Biochemist: What surface does the nanobody cover on our target, the predicted nuclease of the RNase H fold, HicB family, from Paraburkholderia? Here are the sequences.

Target: MNILTIDNHRAVVTYDPDTDMLRGEFLGLNGGADFYASDIPTLKAEGSRSLAAFLEVCKENGIDPFRHFSGRFNARINPELHARAVETAAAEGISLNQLIERAIEHEVMT

Starting nanobody: EVQLQASGGGLVQAGGSLRLSCAASGSSILVNYMAWYRQSPGKERELVAKSSRRVTYYADSVKGRFTISNDAAKNTVDLQMNSLKPEDTAVYYCNAYLNVLVGKPFEQEDVWGQGTQVTVSS

Co-folded model of the target and the binder:
């Protein structure tokens, strides 16, 4: 996964086989501001334009352009795994929430 | 609710021209790209042209003959088809990838029109 920073915003860059171009997608937006180009300098310019258009439309509609996460969510997992997670947390002297946070961090940071 | 309305198809003789037009209807949308695909009987749907802001793409089979243009303010995309060949006979589909700005968070949608028949006679 390749990351570019455009106007202080992170974007994922992937190859698009249908057009033989680079495709960029901004992370953390309340929506999408995708962009395409055949080279990196053009891709950055298109990304800046796409982001600006997205931000302007959000402002015009009174909408927060960025996703916000409270850190609270509900999960439904296998009951046996749930029991093992509770046991593991207890054995390590941490809360179930702390165990879950570490497990998620391990999966998303590596 | 977002709908794509496409027009401009029909019957034309080889060497002729047609102009297809597609408009994305719906309130509070922001288009990321619009595209034209086509499908001939017994074949898979293929990308003909795509427009995203200032960048355009054309399939090799149509380069120099077809021109895609968009109007972001009106959320429209046109396909000017010149020097048409019998091989261009197909159902042409308008496609858009866009944000729907109602709701929290925005939904992104991949939207397709119903298609318009283009028939090129020899």
């Amino acid at each position: 996964m390749n990351i570019l920073t455009i106007d202080n915003h992170r974007a994922v860059v992937t190859y698009d086989p249908d057009t033989d171009m680079l495709r960029g997608e901004f992370l953390g937006l309340n929506g999408g501001a995708d962009f395409y180009a055949s080279d990196i300098p053009t891709l950055k310019a298109e990304g800046s334009r796409s982001l600006a258009a997205f931000l302007e439309v959000c402002k015009e509609n009174g909408i927060d352009p960025f996703r916000h996460f409270s850190g609270r969510f509900n999960a439904r997992i296998n009951p046996e795994l749930h029991a093992r997670a509770v046991e593991t947390a207890a054995a390590e002297g941490i809360s179930l929430n702390q165990l879950i946070e570490r497990a998620i961090e391990h999966e998303v940071m590596t | 609710e977002v709908q794509l309305q496409a027009s401009g198809g029909g019957l034309v003789q080889a060497g002729g021209s047609l102009r297809l037009s597609c408009a994305a209807s719906g309130s509070s949308i922001l288009v990321n790209y619009m595209a034209w695909y086509r499908q001939s009987p017994g074949k898979e749907r293929e990308l003909v042209a795509k427009s995203s802001r200032r960048v355009t793409y054309y399939a090799d089979s149509v380069k120099g003959r077809f021109t895609i243009s968009n109007d972001a303010a009106k959320n429209t995309v046109d396909l000017q088809m010149n020097s048409l060949k019998p091989e261009d006979t197909a159902v042409y589909y308008c496609n858009a990838y866009l944000n729907v700005l109602v709701g929290k968070p925005f939904e992104q949608e991949d939207v397709w029109g119903q298609g318009t028949q283009v028939t090129v006679s020899s």

Structural biologist: It covers β-strands bearing M21 and Y36, a helix face running from E46 to N61, and nearby loops, including N30, G31 and G32. Numbering is sequential along each chain, with no antibody scheme. Every structure and outcome here is computed, inferred from modelling rather than measured.

Biochemist: Take the binder's R to G at position 53, in CDR2. What happens?

Structural biologist: Predicted binding is improved. The arginine lies against target R49 and S50 and hydrogen-bonds to S50, while glycine only grazes target E46. Removing a positive charge beside R49, or freeing the backbone, may outweigh the lost contacts. This mutant becomes the running best.

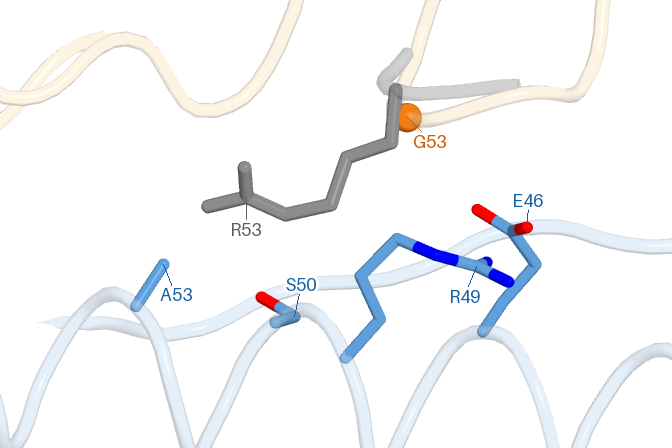
R to G at position 53 near target E46, R49 and S50, with the old side chain gray, the new one orange and target residues blue. In every panel, a dashed line is a polar contact in that particular model; the discussion ignores those that don't recur across predictions.

Biochemist: What about Y to D at position 57 in CDR2, with Y to H at position 97 in CDR3?

Structural biologist: That is a much poorer predicted binder. Binder Y57 rests on target T19 and M21, whereas aspartate reaches only M21. Either residue at 97 just brushes target R23 and D34. A charge beside methionine may be costly, but the pair hides each change's share.

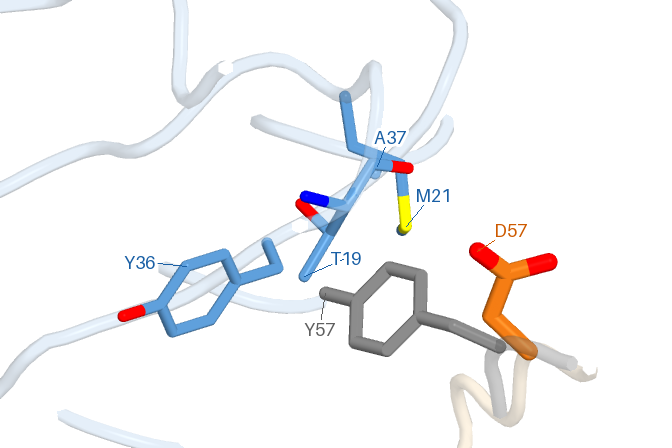
Y to D at position 57, with target T19, M21 and Y36.

Biochemist: And Y to I at position 57 alone?

Structural biologist: Predicted binding is reduced. Isoleucine keeps target T19 and M21 and adds Y36, and binder N32 gains a hydrogen bond to the backbone of target D34. Those gains don't explain a loss; perhaps a flat ring fits here better than a branched chain.

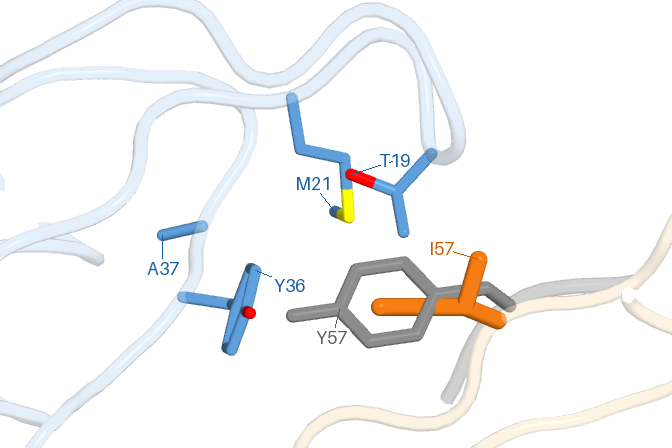
Y to I at position 57, with target T19, M21 and Y36.

Biochemist: How does G to Y at position 53 fare?

Structural biologist: It is a poorer predicted binder than the running best. Tyrosine settles against target R49, S50 and A53, which glycine leaves free. Since this neutral residue also trails glycine, I suspect that bulk or backbone freedom matters here, beyond any effect of charge.

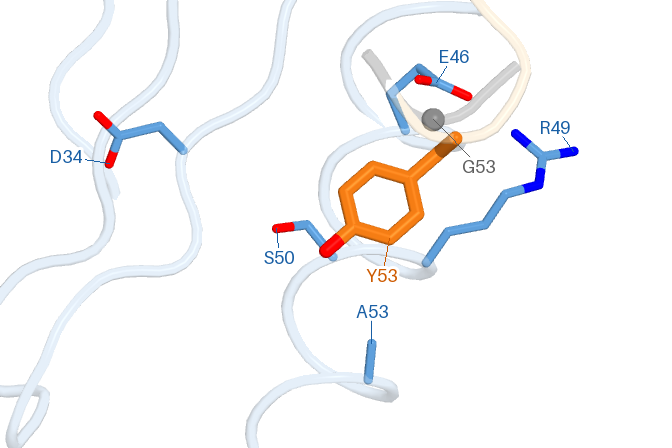
G to Y at position 53, with target R49, S50 and A53.

Biochemist: Next, Y to K at position 33 in CDR1, and R to D at position 54 in CDR2?

Structural biologist: Together they reduce predicted binding. Lysine keeps the tyrosine's contact with target Y36 and adds a hydrogen bond, but brings positive charge near target R23. Aspartate keeps a backbone hydrogen bond to target E46, loses the packing on R49, and trades a like-charge neighbour, R49, for another, E46. Those repulsions may outweigh a new salt bridge from binder K50 to target D16.

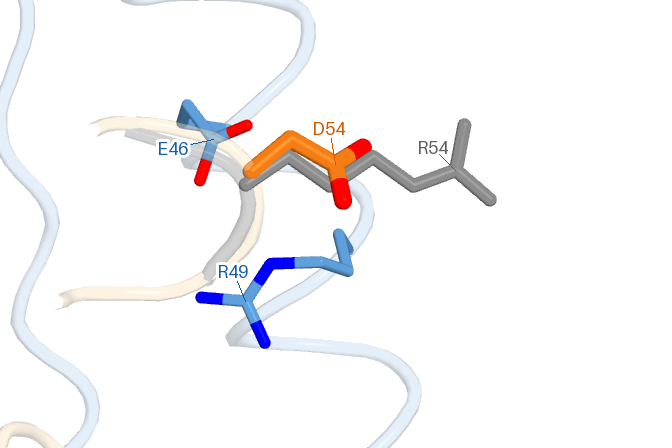
R to D at position 54, with target E46 and R49.

Biochemist: What of Y to F at position 33, with G to S at position 53?

Structural biologist: This mutant is a poorer predicted binder. Phenylalanine still lies against target Y36, and serine adds a hydrogen bond to target E46, though binder N99 stops packing against target G32. Either the missing hydroxyl at 33 or the loss of glycine could be responsible.

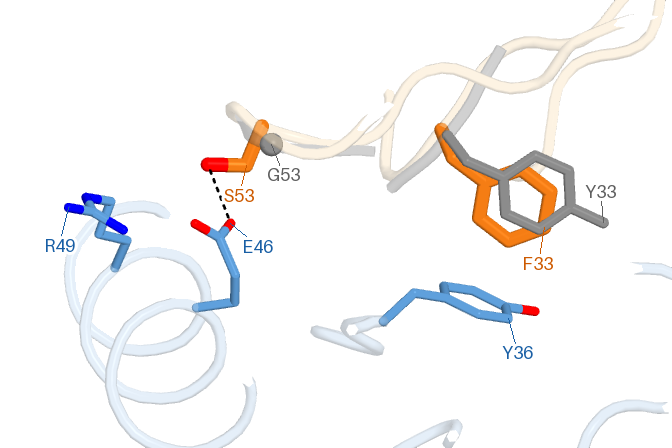
Y to F at position 33 and G to S at position 53, with target Y36, E46 and R49.

Biochemist: Consider N to S at position 32 in CDR1, with N to D at position 99 in CDR3.

Structural biologist: Predicted binding is greatly reduced. Binder N32 skims target G32, A33 and D34, and serine skims only D34. At 99, aspartate stays against target G32 but loses the hydrogen bond to its backbone. Asparagine can donate such a bond and aspartate cannot, a plausible cause, though the change isn't isolated.

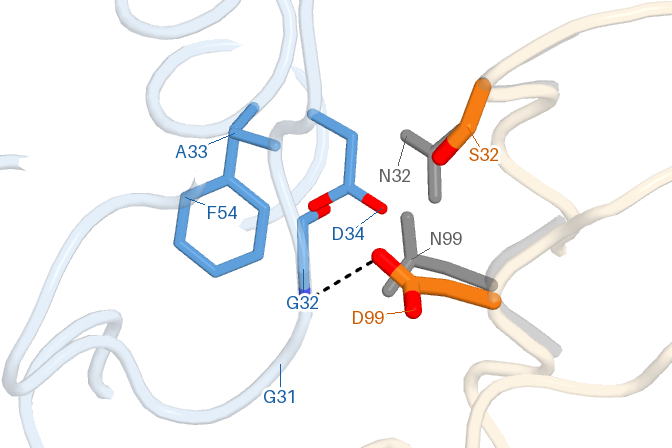
N to S at position 32 and N to D at position 99, with target G32, A33 and D34.

Biochemist: And L to S at position 30 in CDR1, with S to A at position 52 in CDR2?

Structural biologist: The result is a far poorer predicted binder. It has no reliable placement on the target, so I can describe only the old contacts. Binder L30 covers A53, F54 and V57 on the target helix, while binder S52 lightly touches the Y36 region. Serine would probably cover that hydrophobic patch badly, though the alanine may contribute.

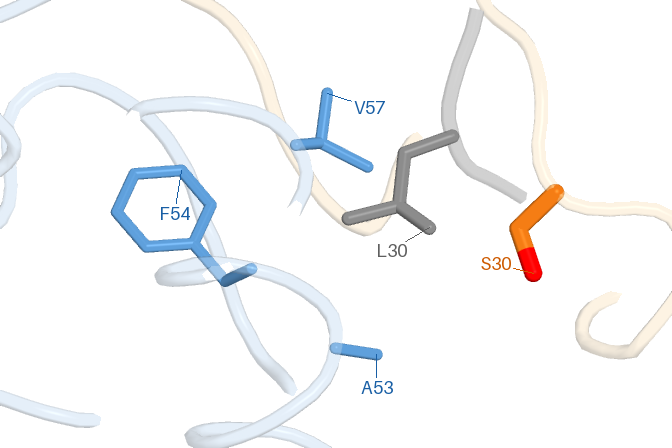
L to S at position 30, laid onto the earlier design's pose, with target A53, F54 and V57.

Biochemist: What does L to K at position 101, in CDR3, do?

Structural biologist: It greatly reduces predicted binding. The leucine nestles against target N61 and I63, and with lysine the complex has no dependable arrangement. This single change suggests that the spot wants a nonpolar side chain, as burying a charge against isoleucine is expensive.

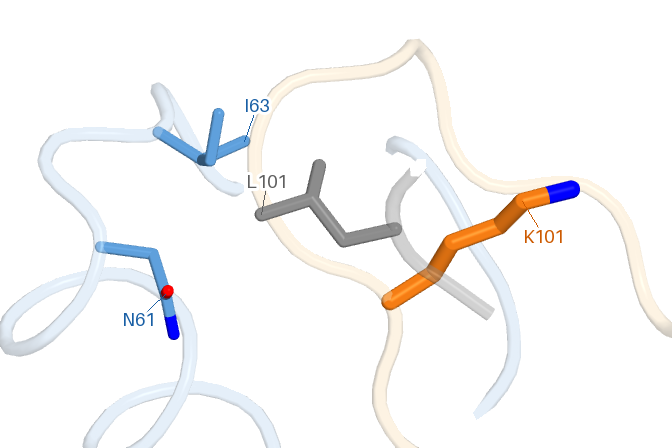
L to K at position 101, laid onto the earlier design's pose, with target N61 and I63.

Biochemist: Now Y to P at position 33, with Y to L at position 97?

Structural biologist: Again we get a much poorer predicted binder, whose position on the target is uncertain. Binder Y33 normally leans on target Y36, while binder Y97 hardly reaches target R23 and D34. Proline removes a ring and restricts the backbone, making it my suspect, but the two changes aren't separated.

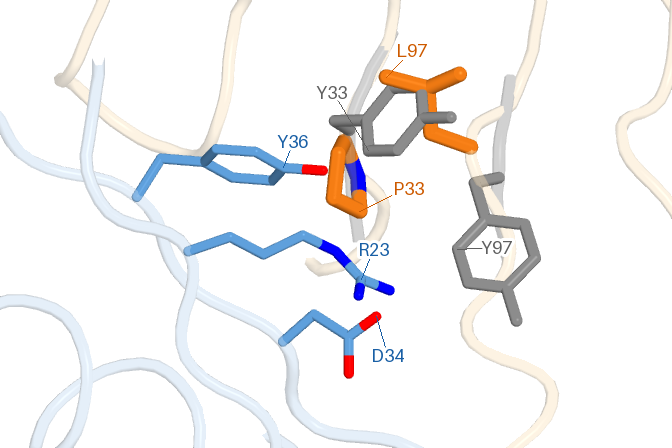
Y to P at position 33 and Y to L at position 97, laid onto the earlier design's pose, with target R23, D34 and Y36.

Biochemist: How about N to I at position 32, with V to T at position 55 in CDR2?

Structural biologist: Predicted binding is improved. Isoleucine sits against target G32 and D34, which asparagine only grazes. Threonine keeps valine's contacts with target M21 and Y36, gives up E46, and hydrogen-bonds to the Y36 backbone. A similar shape with a hydroxyl seems well suited to a strand's exposed backbone. Binder S52 also meets target Y36, and binder F106 gains a backbone hydrogen bond with target N30. Neither change earns sole credit, and both enter the running best.

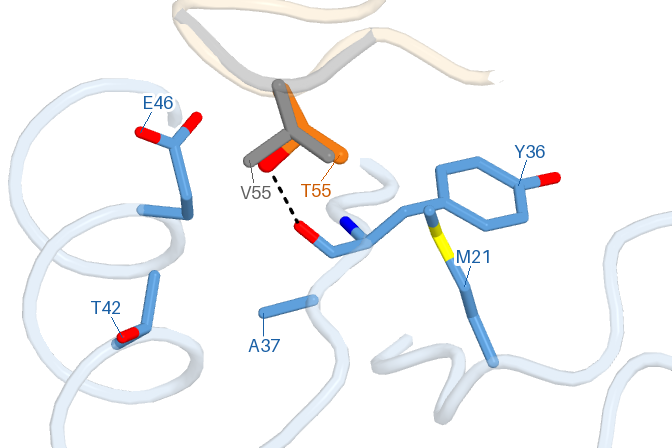
V to T at position 55, with target M21, Y36 and E46.

Biochemist: Then S to V at position 28 in CDR1, and F to L at position 106 in CDR3?

Structural biologist: That mutant is a better predicted binder. Serine grazes target N61, while valine has no steady partner. Leucine keeps the backbone bond with target N30 and the packing on I63, but sheds phenylalanine's packing on N30, G31, F54 and C58. Binder I29 now meets target V57 as binder L101 leaves it, and binder K104 hydrogen-bonds to the backbone of target G62. The loops may be settling more comfortably. Both changes carry forward.

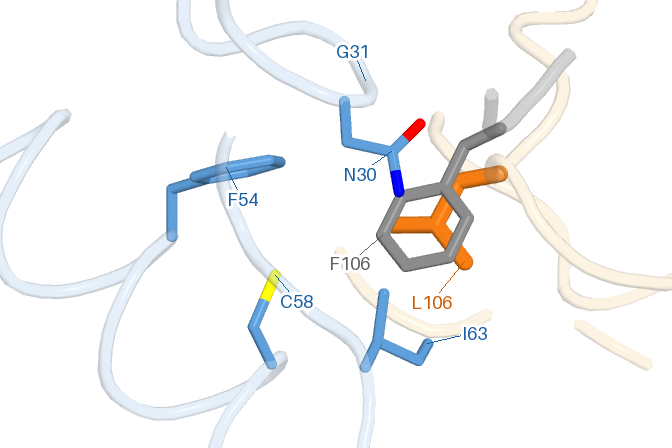
F to L at position 106, with target N30, F54 and I63.

Biochemist: What follows from R to I at position 54, with Y to V at position 97?

Structural biologist: Predicted binding is reduced. Isoleucine keeps the backbone bond to target E46, packs against E46 and R49, and removes the like-charge pairing, which all looks favourable. However, valine loses the tyrosine's faint touch on target D34, and binder K104 loses its bond to target G62. The contacts offer no clear explanation.

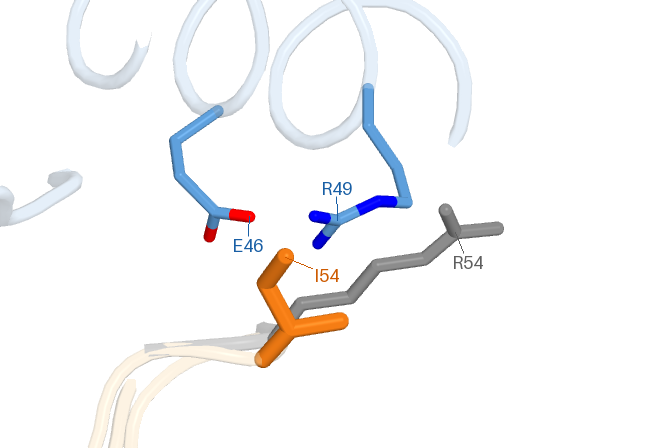
R to I at position 54, with target E46 and R49.

Biochemist: And S to M at position 52?

Structural biologist: Predicted binding is essentially unchanged. Methionine keeps serine's contact with target Y36 and extends to T19, but binder K50 loses its hydrogen bond and packing with Y36, and the K104 bond goes too. Gains and losses may cancel. The running best keeps serine.

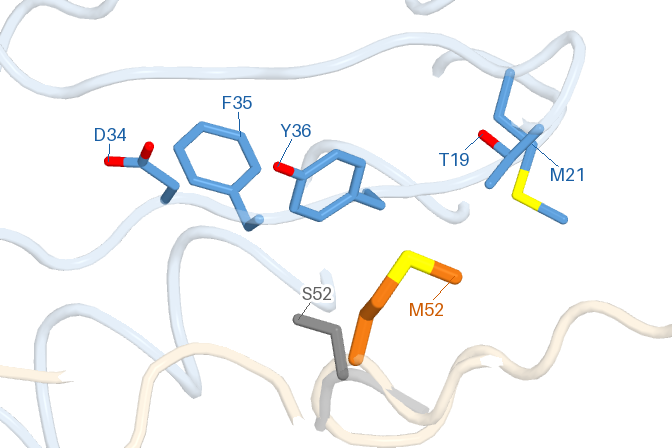
S to M at position 52, with target T19 and Y36.

Biochemist: What about S to T at position 52, with N to G at position 99?

Structural biologist: It is a far poorer predicted binder, with no trustworthy pose. In the running best, S52 lies against target Y36 and N99 hydrogen-bonds to the backbone of target G32. Glycine cannot make that side-chain bond. Since 52 tolerates methionine, I suspect 99, although threonine's branching could also interfere.

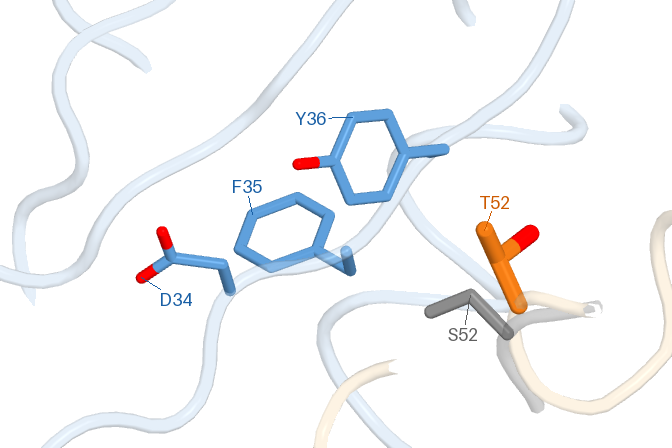
S to T at position 52, with target D34, F35 and Y36.

Biochemist: And I to V at position 32, with Y to D at position 33?

Structural biologist: The pair reduces predicted binding. Valine preserves the contacts with target G32 and D34, but aspartate scarcely reaches target Y36, where tyrosine packs. Binder K50 also stops packing there, and the K104 bond is lost. Poorer coverage of Y36 is a likely, though unisolated, cause.

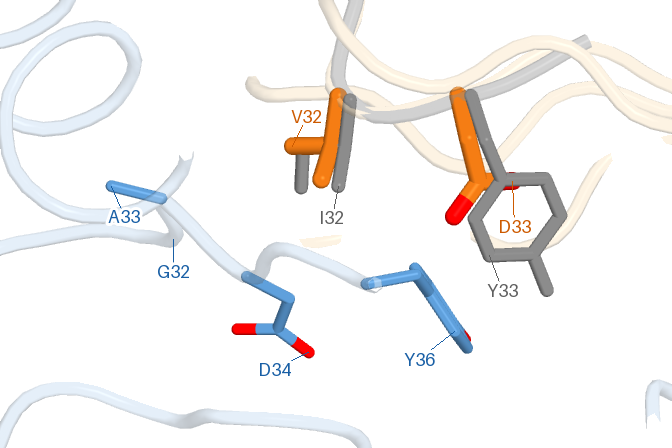
I to V at position 32 and Y to D at position 33, with target G32, D34 and Y36.

Biochemist: Which design comes out best overall?

Structural biologist: The one with S to V at position 28, N to I at 32, R to G at 53, V to T at 55 and F to L at 106. It is a much better predicted binder than the start, with a confidently modelled interface.

Its sequence: EVQLQASGGGLVQAGGSLRLSCAASGSVILVIYMAWYRQSPGKERELVAKSSGRTTYYADSVKGRFTISNDAAKNTVDLQMNSLKPEDTAVYYCNAYLNVLVGKPLEQEDVWGQGTQVTVSS

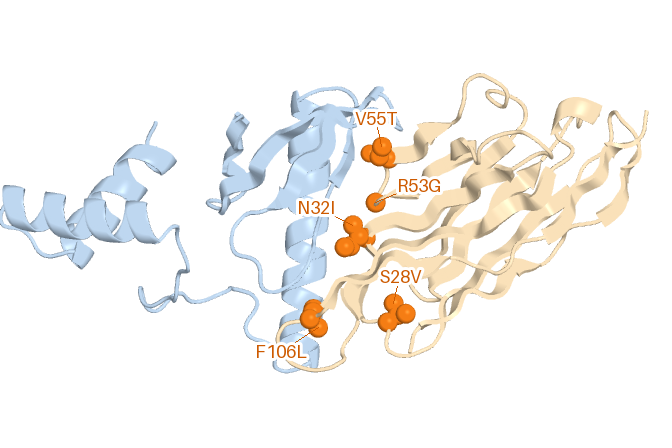
The whole final complex, with the target pale blue, the binder pale orange and side chains that differ from the start as orange spheres.

Biochemist: So what does this target want from a binder?

Structural biologist: The predictions favour nonpolar cover for the target helix, from binder I29 and L30, with leucines at 101 and 106 toward the I63 end. Around target M21 and Y36, they favour tyrosines at binder positions 33 and 57 and a hydrogen-bonding threonine at 55. Target G32 is best met by a hydrophobic residue at binder position 32 and a hydrogen-bond donor, asparagine, at 99. Many of these preferences rest on paired changes, so they are tentative.

The clearest predicted preferences are glycine over arginine or tyrosine at 53, tyrosine over isoleucine at 57, and no lysine at 101. The predictions also argue against serine at 30, proline at 33 and new charges beside like charges, and against assuming that more contacts make a better design.